# Side-chain chemistry at the interface of a nanobody and a Spo0E-like protein

The binder covers a largely helical surface of the Spo0E-like sporulation regulatory protein from Tepidibacillus. Hydrophobic and aromatic side chains lie there alongside a series of aspartates and glutamates. The binder is a 126-residue nanobody, numbered sequentially along its chain rather than by an antibody scheme.

Target sequence: MSTPIYDKKKQLQYIKDKLQLITYMVNQIDSDSIELEDFQYLAEELKDLLVKTNMFHFRNETVQKEKGVPVK

Starting nanobody: QVQLQESGGGLVQAGGSLTLSCAVSGLTIRYFAMGWFRQAPGKEREFVAAISGRDGSTYYTDSVKGRFTISRDNAKNTVFLQMNSLKPEDTAVYYCAASFTGRKSGEITFTPEDYWGQGTQVTVSS

A model of the two together, with the target as the first chain:
């Protein structure tokens, strides 16, 4: 569940926080004890990051269009 | 940013009950081992209860077995500690913790590098 984020600084912070989490998760996986579900969990977090990054791009593109319109 | 926020602590008489909650943001608790620890004044932080992220198995320190129950609500991303038959010896600050390690191939462990909450005070009066 997510609340839409339109502030570019908050959008960048979201990406940074997600990358920190993913890095922590990878660092916790011991190469001698890797299980298939570890890849599933990582894939879910990576997918969320990709989706959110695309939504940030879409939202910023929309704001750019509105900024260019002389009259509402 | 990952944040674990405990709540539900307070003052209660011996024999009473409290439910602690740990609301989590920034990570999905389903994937993690979740635990509760407590620290009484002048003592080391000690393990209370844990729930495995993979199979939902629960673990308790001996002094709370039969009285405390750890549970989780994955939809709310929240972990609970139901505390019944409270004793003055249960007085402590209770901390929630999250660790990505805690698989069937290894024992559940929590380290300072894992994620920890700020704690909630539980005081049990005689």
């Amino acid at each position: 569940m997510s609340t839409p984020i339109y502030d570019k600084k908050k959008q960048l912070q979201y990406i940074k926080d997600k990358l920190q989490l993913i890095t922590y998760m990878v660092n916790q996986i011991d190469s001698d004890s890797i299980e298939l579900e570890d890849f599933q969990y990582l894939a879910e977090e990576l997918k969320d990051l990709l989706v959110k990054t695309n939504m940030f791009h879409f939202r910023n593109e929309t704001v750019q269009k509105e900024k260019g319109v002389p009259v509402k | 940013q990952v944040q674990l926020q405990e709540s539900g602590g307070g003052l209660v008489q011996a024999g009473g009950s409290l439910t602690l909650s740990c609301a989590v943001s920034g990570l999905t608790i389903r994937y993690f081992a979740m635990g509760w620890f407590r620290q009484a004044p002048g003592k080391e932080r000690e393990f209370v209860a844990a729930i495995s992220g993979r199979d939902g198995s629960t673990y308790y320190t001996d002094s709370v077995k039969g009285r405390f129950t750890i549970s989780r609500d994955n939809a709310k991303n929240t972990v609970f500690l139901q505390m019944n038959s409270l004793k003055p010896e249960d007085t402590a600050v209770y901390y929630c913790a999250a660790s990505f390690t805690g698989r069937k191939s290894g024992e559940i462990t929590f380290t300072p590098e894992d994620y920890w909450g700020q704690g909630t005070q539980v005081t049990v009066s005689s």

In the starting model, the binder's L27, F32, F100 and Y115 cover a patch formed by target L21, Y24, M25, Q28, I29 and Y41. Binder Y31 lies against target Y41 and E44, while binder R54 and R103 face the acidic group of E35, E37 and D38. Every structure and outcome here reflects how a predictive model sees the interface, and none is a laboratory measurement.

## 1. R54H

Substituting R54H in CDR2 leaves the ranking about level with the starting design, which is retained. The arginine forms salt bridges with target E35, E37 and D38, whereas histidine only grazes E37. Those bridges therefore appear dispensable, perhaps because exposed ion pairs gain little over contact with water.

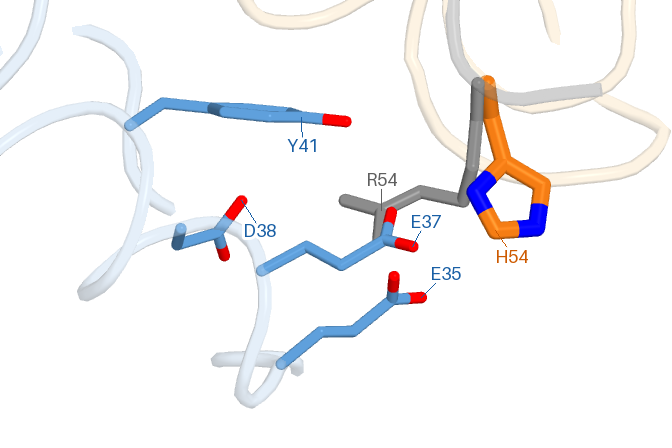
R54H beside target E35, E37, D38 and Y41, with the old side chain in gray, the new one in orange and target residues in blue. Only one of the repeated predictions is pictured each time, with dashes for its possible hydrogen bonds; a bond that most other predictions lack is treated as absent in the text.

## 2. R54D

At the same position, R54D ranks lower than the starting design and is dropped. The arginine's salt bridges give way to a complex that cannot be modelled with confidence. Since histidine is tolerated, the likely problem is repulsion between aspartate and the target's E35, E37 and D38.

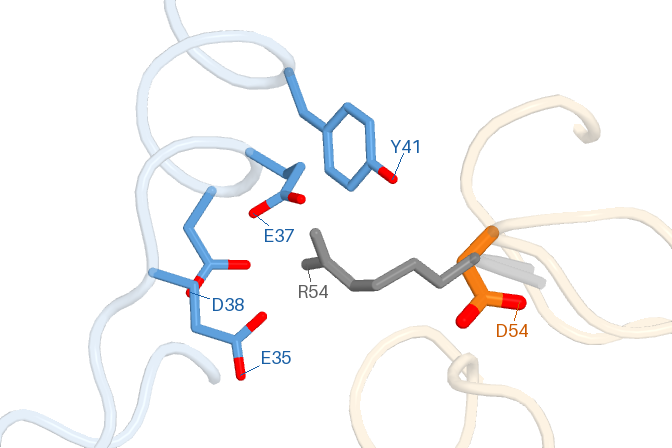
R54D with target E35, E37, D38 and Y41.

## 3. R54S, T101R and Y115F

Combining R54S in CDR2 with T101R and Y115F in CDR3 is predicted to be helpful, and this variant becomes the best design so far. Serine gives up the salt bridges and merely brushes target E37. R101 keeps the threonine's contact with target Q28 and adds a hydrogen bond through the backbone, while F115 covers target L21 and Y24 as tyrosine did.

Elsewhere, binder R103 meets target Y41, binder K104 reaches S33 and E35, and F100 loses target I29. The gain may come from CDR3 engaging more broadly, but no single substitution can be credited.

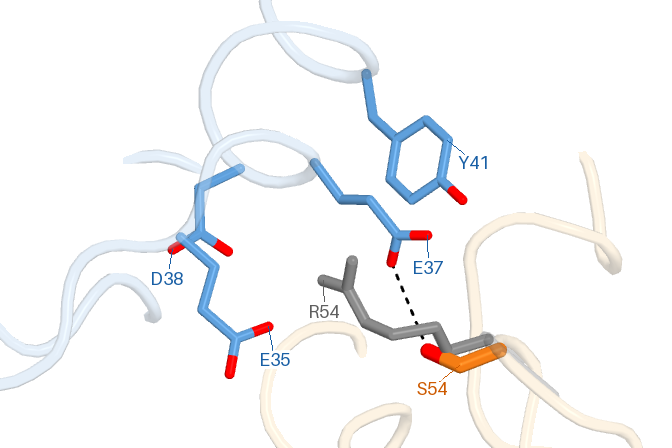
R54S with target E35, E37, D38 and Y41.

## 4. L27F and R101M

The pairing of L27F in CDR1 and R101M in CDR3 ranks far below the best design so far and is discarded. Beforehand, L27 rests on target L21 and R101 on Q28; afterwards, no reliable arrangement emerges. Extra bulk at 27 or lost charge at 101 could be responsible.

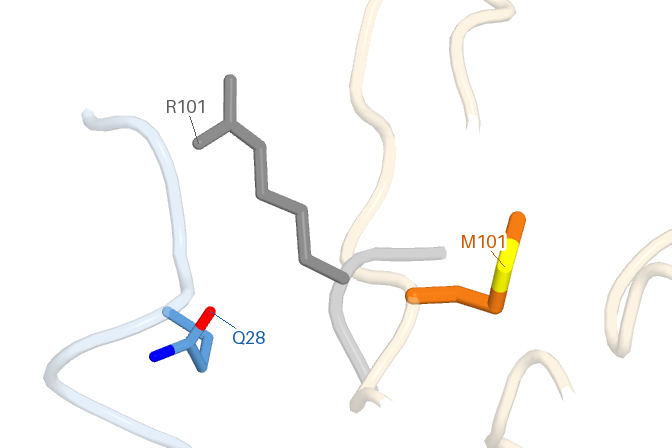
R101M with target Q28.

## 5. Y31R and S99P

Together, Y31R in CDR1 and S99P in CDR3 are predicted to be severely damaging, so the pair is set aside. Y31 lies against target Y41 and hydrogen-bonds to E44, and S99 skims Y24 and Q28, but the variant's placement is uncertain. Proline restricts the backbone and might distort the loop carrying F100, although this variant alone cannot separate the substitutions.

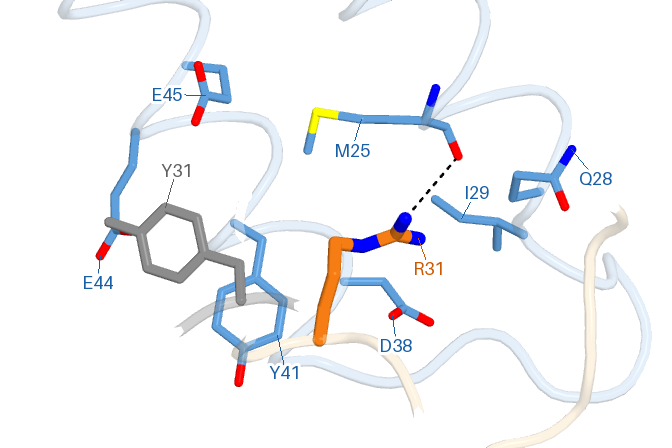
Y31R with target M25, Q28, I29, D38, Y41, E44 and E45.

## 6. Y31R

On its own, Y31R is predicted to be harmless but no real improvement, and tyrosine stays. Arginine preserves the contacts with target Y41 and E44 and replaces the hydrogen bond with salt bridges to E44, E45 and D48. Binder R101 meanwhile loses its hydrogen bond to Q28. This tolerance points to proline as the likely cause of the preceding decline.

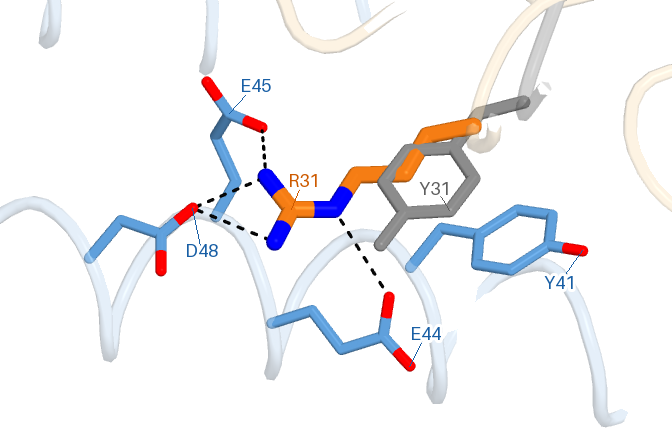
Y31R with target Y41, E44, E45 and D48.

## 7. F32M and F115I

With F32M in CDR1 and F115I in CDR3, the design ranks much worse, and both phenylalanines are kept. F32 contacts target Y24, and F115 contacts L21 and Y24; without them, the model finds no dependable fit. Both replacements are hydrophobic, suggesting that ring shape or size matters at one or both positions.

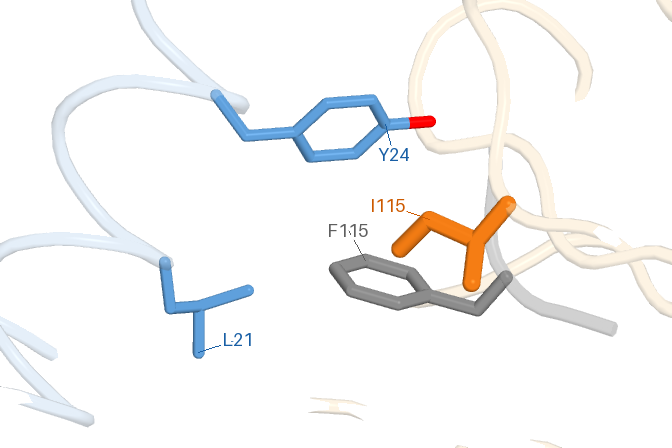
F115I with target L21 and Y24.

## 8. G26K, F100V and R103G

Introducing G26K in CDR1 with F100V and R103G in CDR3 is predicted to weaken binding greatly, and none is adopted. G26 only grazes target L21, but F100 spans Y24, M25, Q28 and Y41, and R103 pairs with D38. The variant has no trustworthy placement. Shrinking both CDR3 side chains plausibly removes nonpolar and ionic support at once, though their shares are unknown.

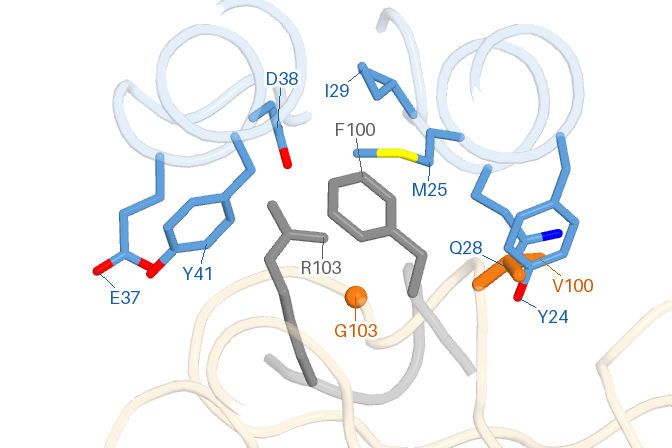
F100V and R103G, laid onto the earlier design's pose, with target Y24, M25, Q28, I29, E37, D38 and Y41.

## 9. K104S

The CDR3 substitution K104S ranks worse, so lysine remains. Lysine hydrogen-bonds to the backbone of target S33, lies against E35 and forms a salt bridge with D38; serine manages only a hydrogen bond to E35. Binder F100 regains target I29, but F32 loses Y24 and R101 its hydrogen bond to Q28. In this design, a long cationic side chain seems useful near the acidic group.

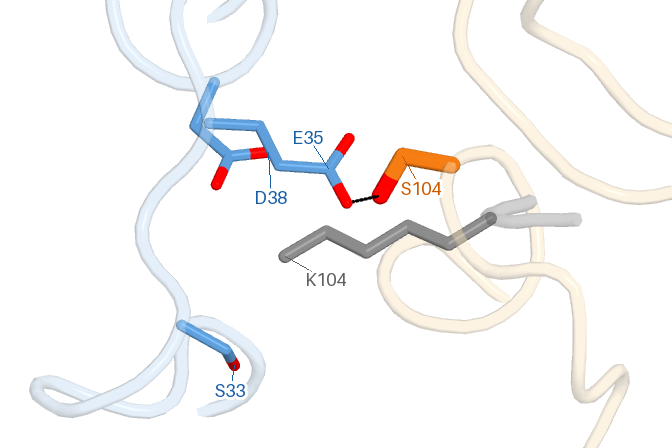
K104S with target S33, E35 and D38.

## 10. F100M

Changing only F100M in CDR3 sends the ranking sharply lower, and the variant is rejected. The phenylalanine's contacts with target Y24, M25, Q28 and Y41 have no confidently modelled counterpart. Methionine is nonpolar but flexible, so this site probably needs the broad, rigid face of the ring.

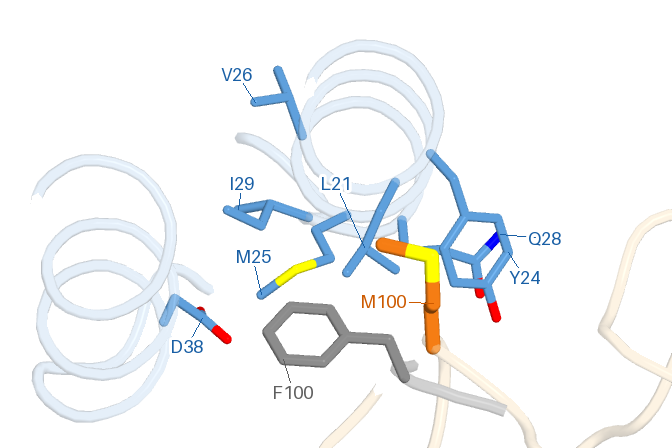
F100M, laid onto the earlier design's pose, with target L21, Y24, M25, V26, Q28, I29 and D38.

## 11. G53R

In CDR2, G53R is predicted to strengthen binding and is carried into the best design so far. Glycine makes no stable contact, whereas arginine forms salt bridges with target E35 and D38 and lies along E37 and Y41. Its long aliphatic stem and charged tip appear well matched to an aromatic ring bordered by acids.

The surroundings also shift. Binder F100 gains target I29 and D38, F32 moves from Y24 to M25, and binder Y31 and R101 lose their hydrogen bonds to E44 and Q28, respectively.

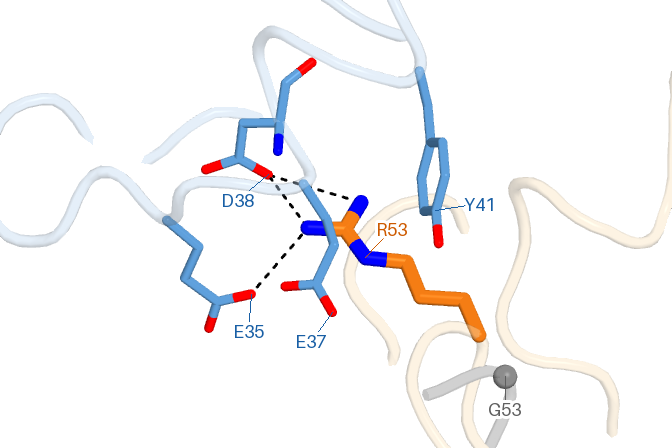
G53R with target E35, E37, D38 and Y41.

## 12. S99G

The ranking is essentially unchanged by S99G in CDR3, and serine is retained. Both residues make only glancing contact with target Y24. The hydroxyl seems to contribute little, consistent with the earlier proline variant suffering from backbone constraint.

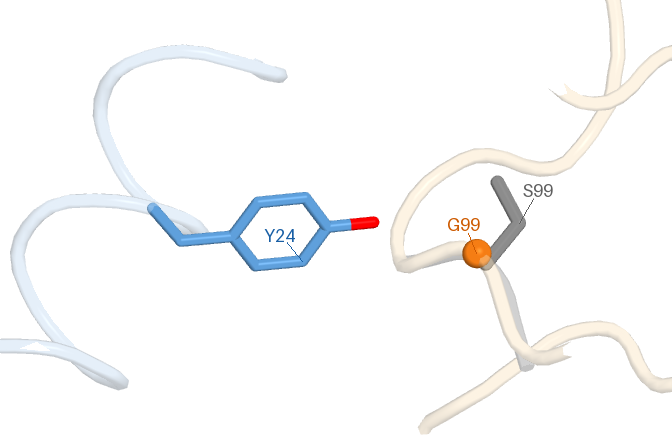
S99G with target Y24.

## 13. F32V and R53Y

A variant bearing F32V in CDR1 and R53Y in CDR2 is predicted to be very harmful and goes no further. It replaces a ring that contacts target M25 and an arginine that bridges E35 and D38, leaving the binder's position unresolved. Either the smaller side chain or the missing charge could account for this.

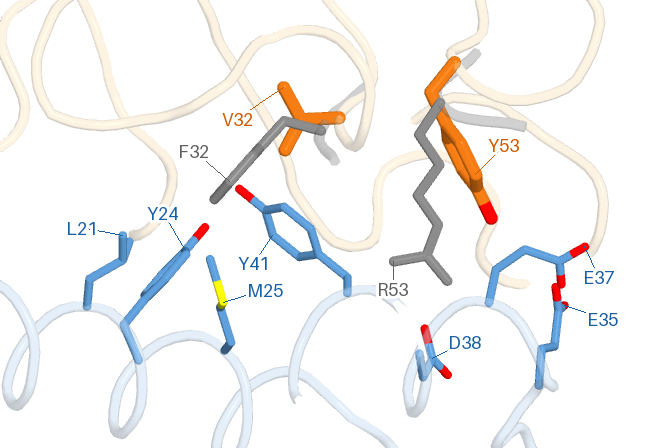
R53Y and F32V with target L21, Y24, M25, E35, E37, D38 and Y41.

## 14. G26S, L27F and F100Y

Making G26S and L27F in CDR1 alongside F100Y in CDR3 yields a far lower ranking, and all are discarded. S26 brushes target D17, K18 and L21, and F27 retains the leucine's contact with L21. Y100 keeps the phenylalanine's contacts and adds a hydrogen bond to target D38.

Binder Y31 and F32 exchange some partners, and R53 loses its salt bridge to target E35. These modest changes do not readily explain so large a fall. L27F appears in both this variant and variant 4, but is never tested alone.

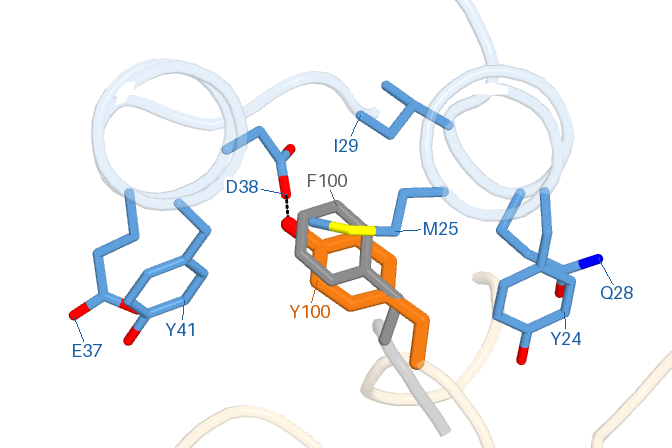
F100Y with target Y24, M25, Q28, I29, E37, D38 and Y41.

## 15. R53V

By itself, R53V in CDR2 ranks far worse, so arginine stays. Valine loses the salt bridges to target E35 and D38 and hardly reaches Y41. Among the accompanying shifts, binder R103 pairs with D38, while F100 loses D38 and R101 its hydrogen bond to the S33 backbone. Taken with the glycine and tyrosine variants, this suggests that position 53 benefits from reach combined with positive charge.

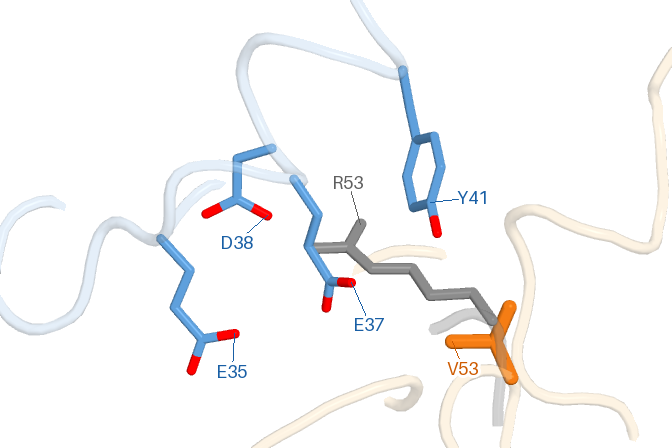
R53V with target E35, E37, D38 and Y41.

## 16. S54Y, F100K and R101Q

Applying S54Y in CDR2 with F100K and R101Q in CDR3 is predicted to weaken binding substantially, and the variant is abandoned. In the best design so far, S54 skims target E37 and Y41, F100 covers the nonpolar patch, and R101 now bridges E35 and D38. The variant cannot be placed reliably. Lysine is probably unsuited to the site of F100, although lost charge at 101 or bulk at 54 may contribute.

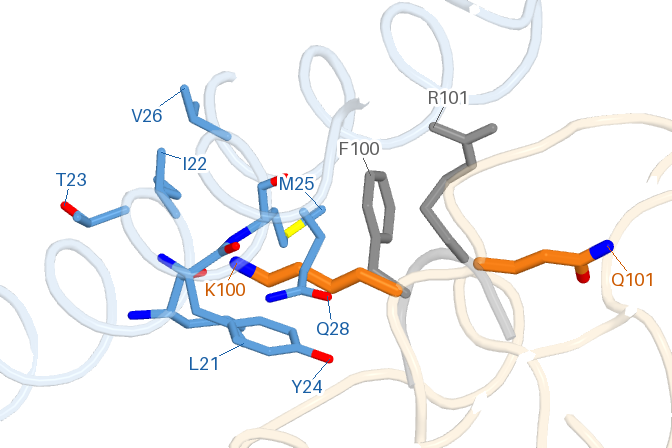
F100K and R101Q, laid onto the earlier design's pose, with target L21, I22, T23, Y24, M25, V26 and Q28.

## 17. Y31R and K104R

Joining Y31R in CDR1 to K104R in CDR3 is predicted to be advantageous, and both are carried forward. R31 keeps the tyrosine's contacts with target Y41, E44 and E45 and adds salt bridges to E44, E45 and D48. Binder R30 also pairs with E44, and F32 gains target L21. Neither lysine nor arginine at 104 holds a stable contact in this background.

The new contacts suggest better charge matching by CDR1. However, Y31R alone made no difference in an earlier design, so the gain cannot be assigned to it.

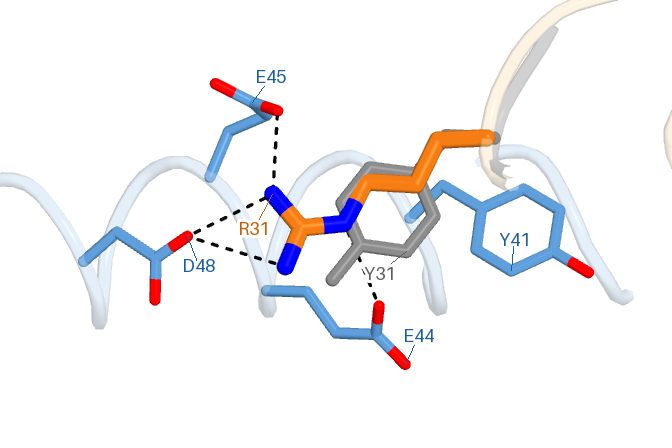
Y31R with target Y41, E44, E45 and D48.

## The resulting design and the target's preferences

Variant 17 is the best design overall. It carries Y31R, G53R, R54S, T101R, K104R and Y115F, ranks far higher than the starting nanobody, and has a confidently predicted interface.

Final sequence: QVQLQESGGGLVQAGGSLTLSCAVSGLTIRRFAMGWFRQAPGKEREFVAAISRSDGSTYYTDSVKGRFTISRDNAKNTVFLQMNSLKPEDTAVYYCAASFRGRRSGEITFTPEDFWGQGTQVTVSS

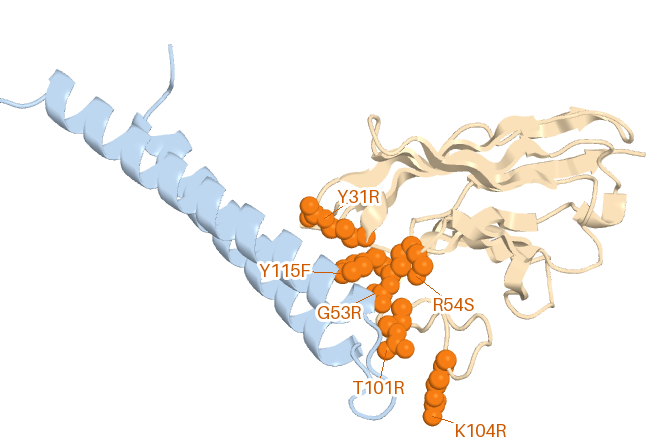
The whole final complex, with the target in pale blue, the binder in pale orange and side chains that differ from the start as orange spheres.

The predictions favor a nonpolar center flanked by positive charge. At the center, binder position 100 is best served by phenylalanine, lying across target Y24, M25, Q28, I29 and Y41. Binder L27, F32 and F115 extend the cover around target L21, and D114 hydrogen-bonds to Y24. The evidence for keeping those leucine and phenylalanine neighbors comes only from combined substitutions.

On one flank, target E35 and D38 favor arginine at binder position 53, the clearest individual gain, with R101 and R103 also forming salt bridges in this region. On the other, target E44, E45 and D48 accommodate R30 and R31. Placement matters, since arginine at 54 is dispensable despite its salt bridges.

The predictions argue against an acidic residue at 54, a short or uncharged one at 53, serine at 104, loss of the ring at 100 and, probably, proline at 99.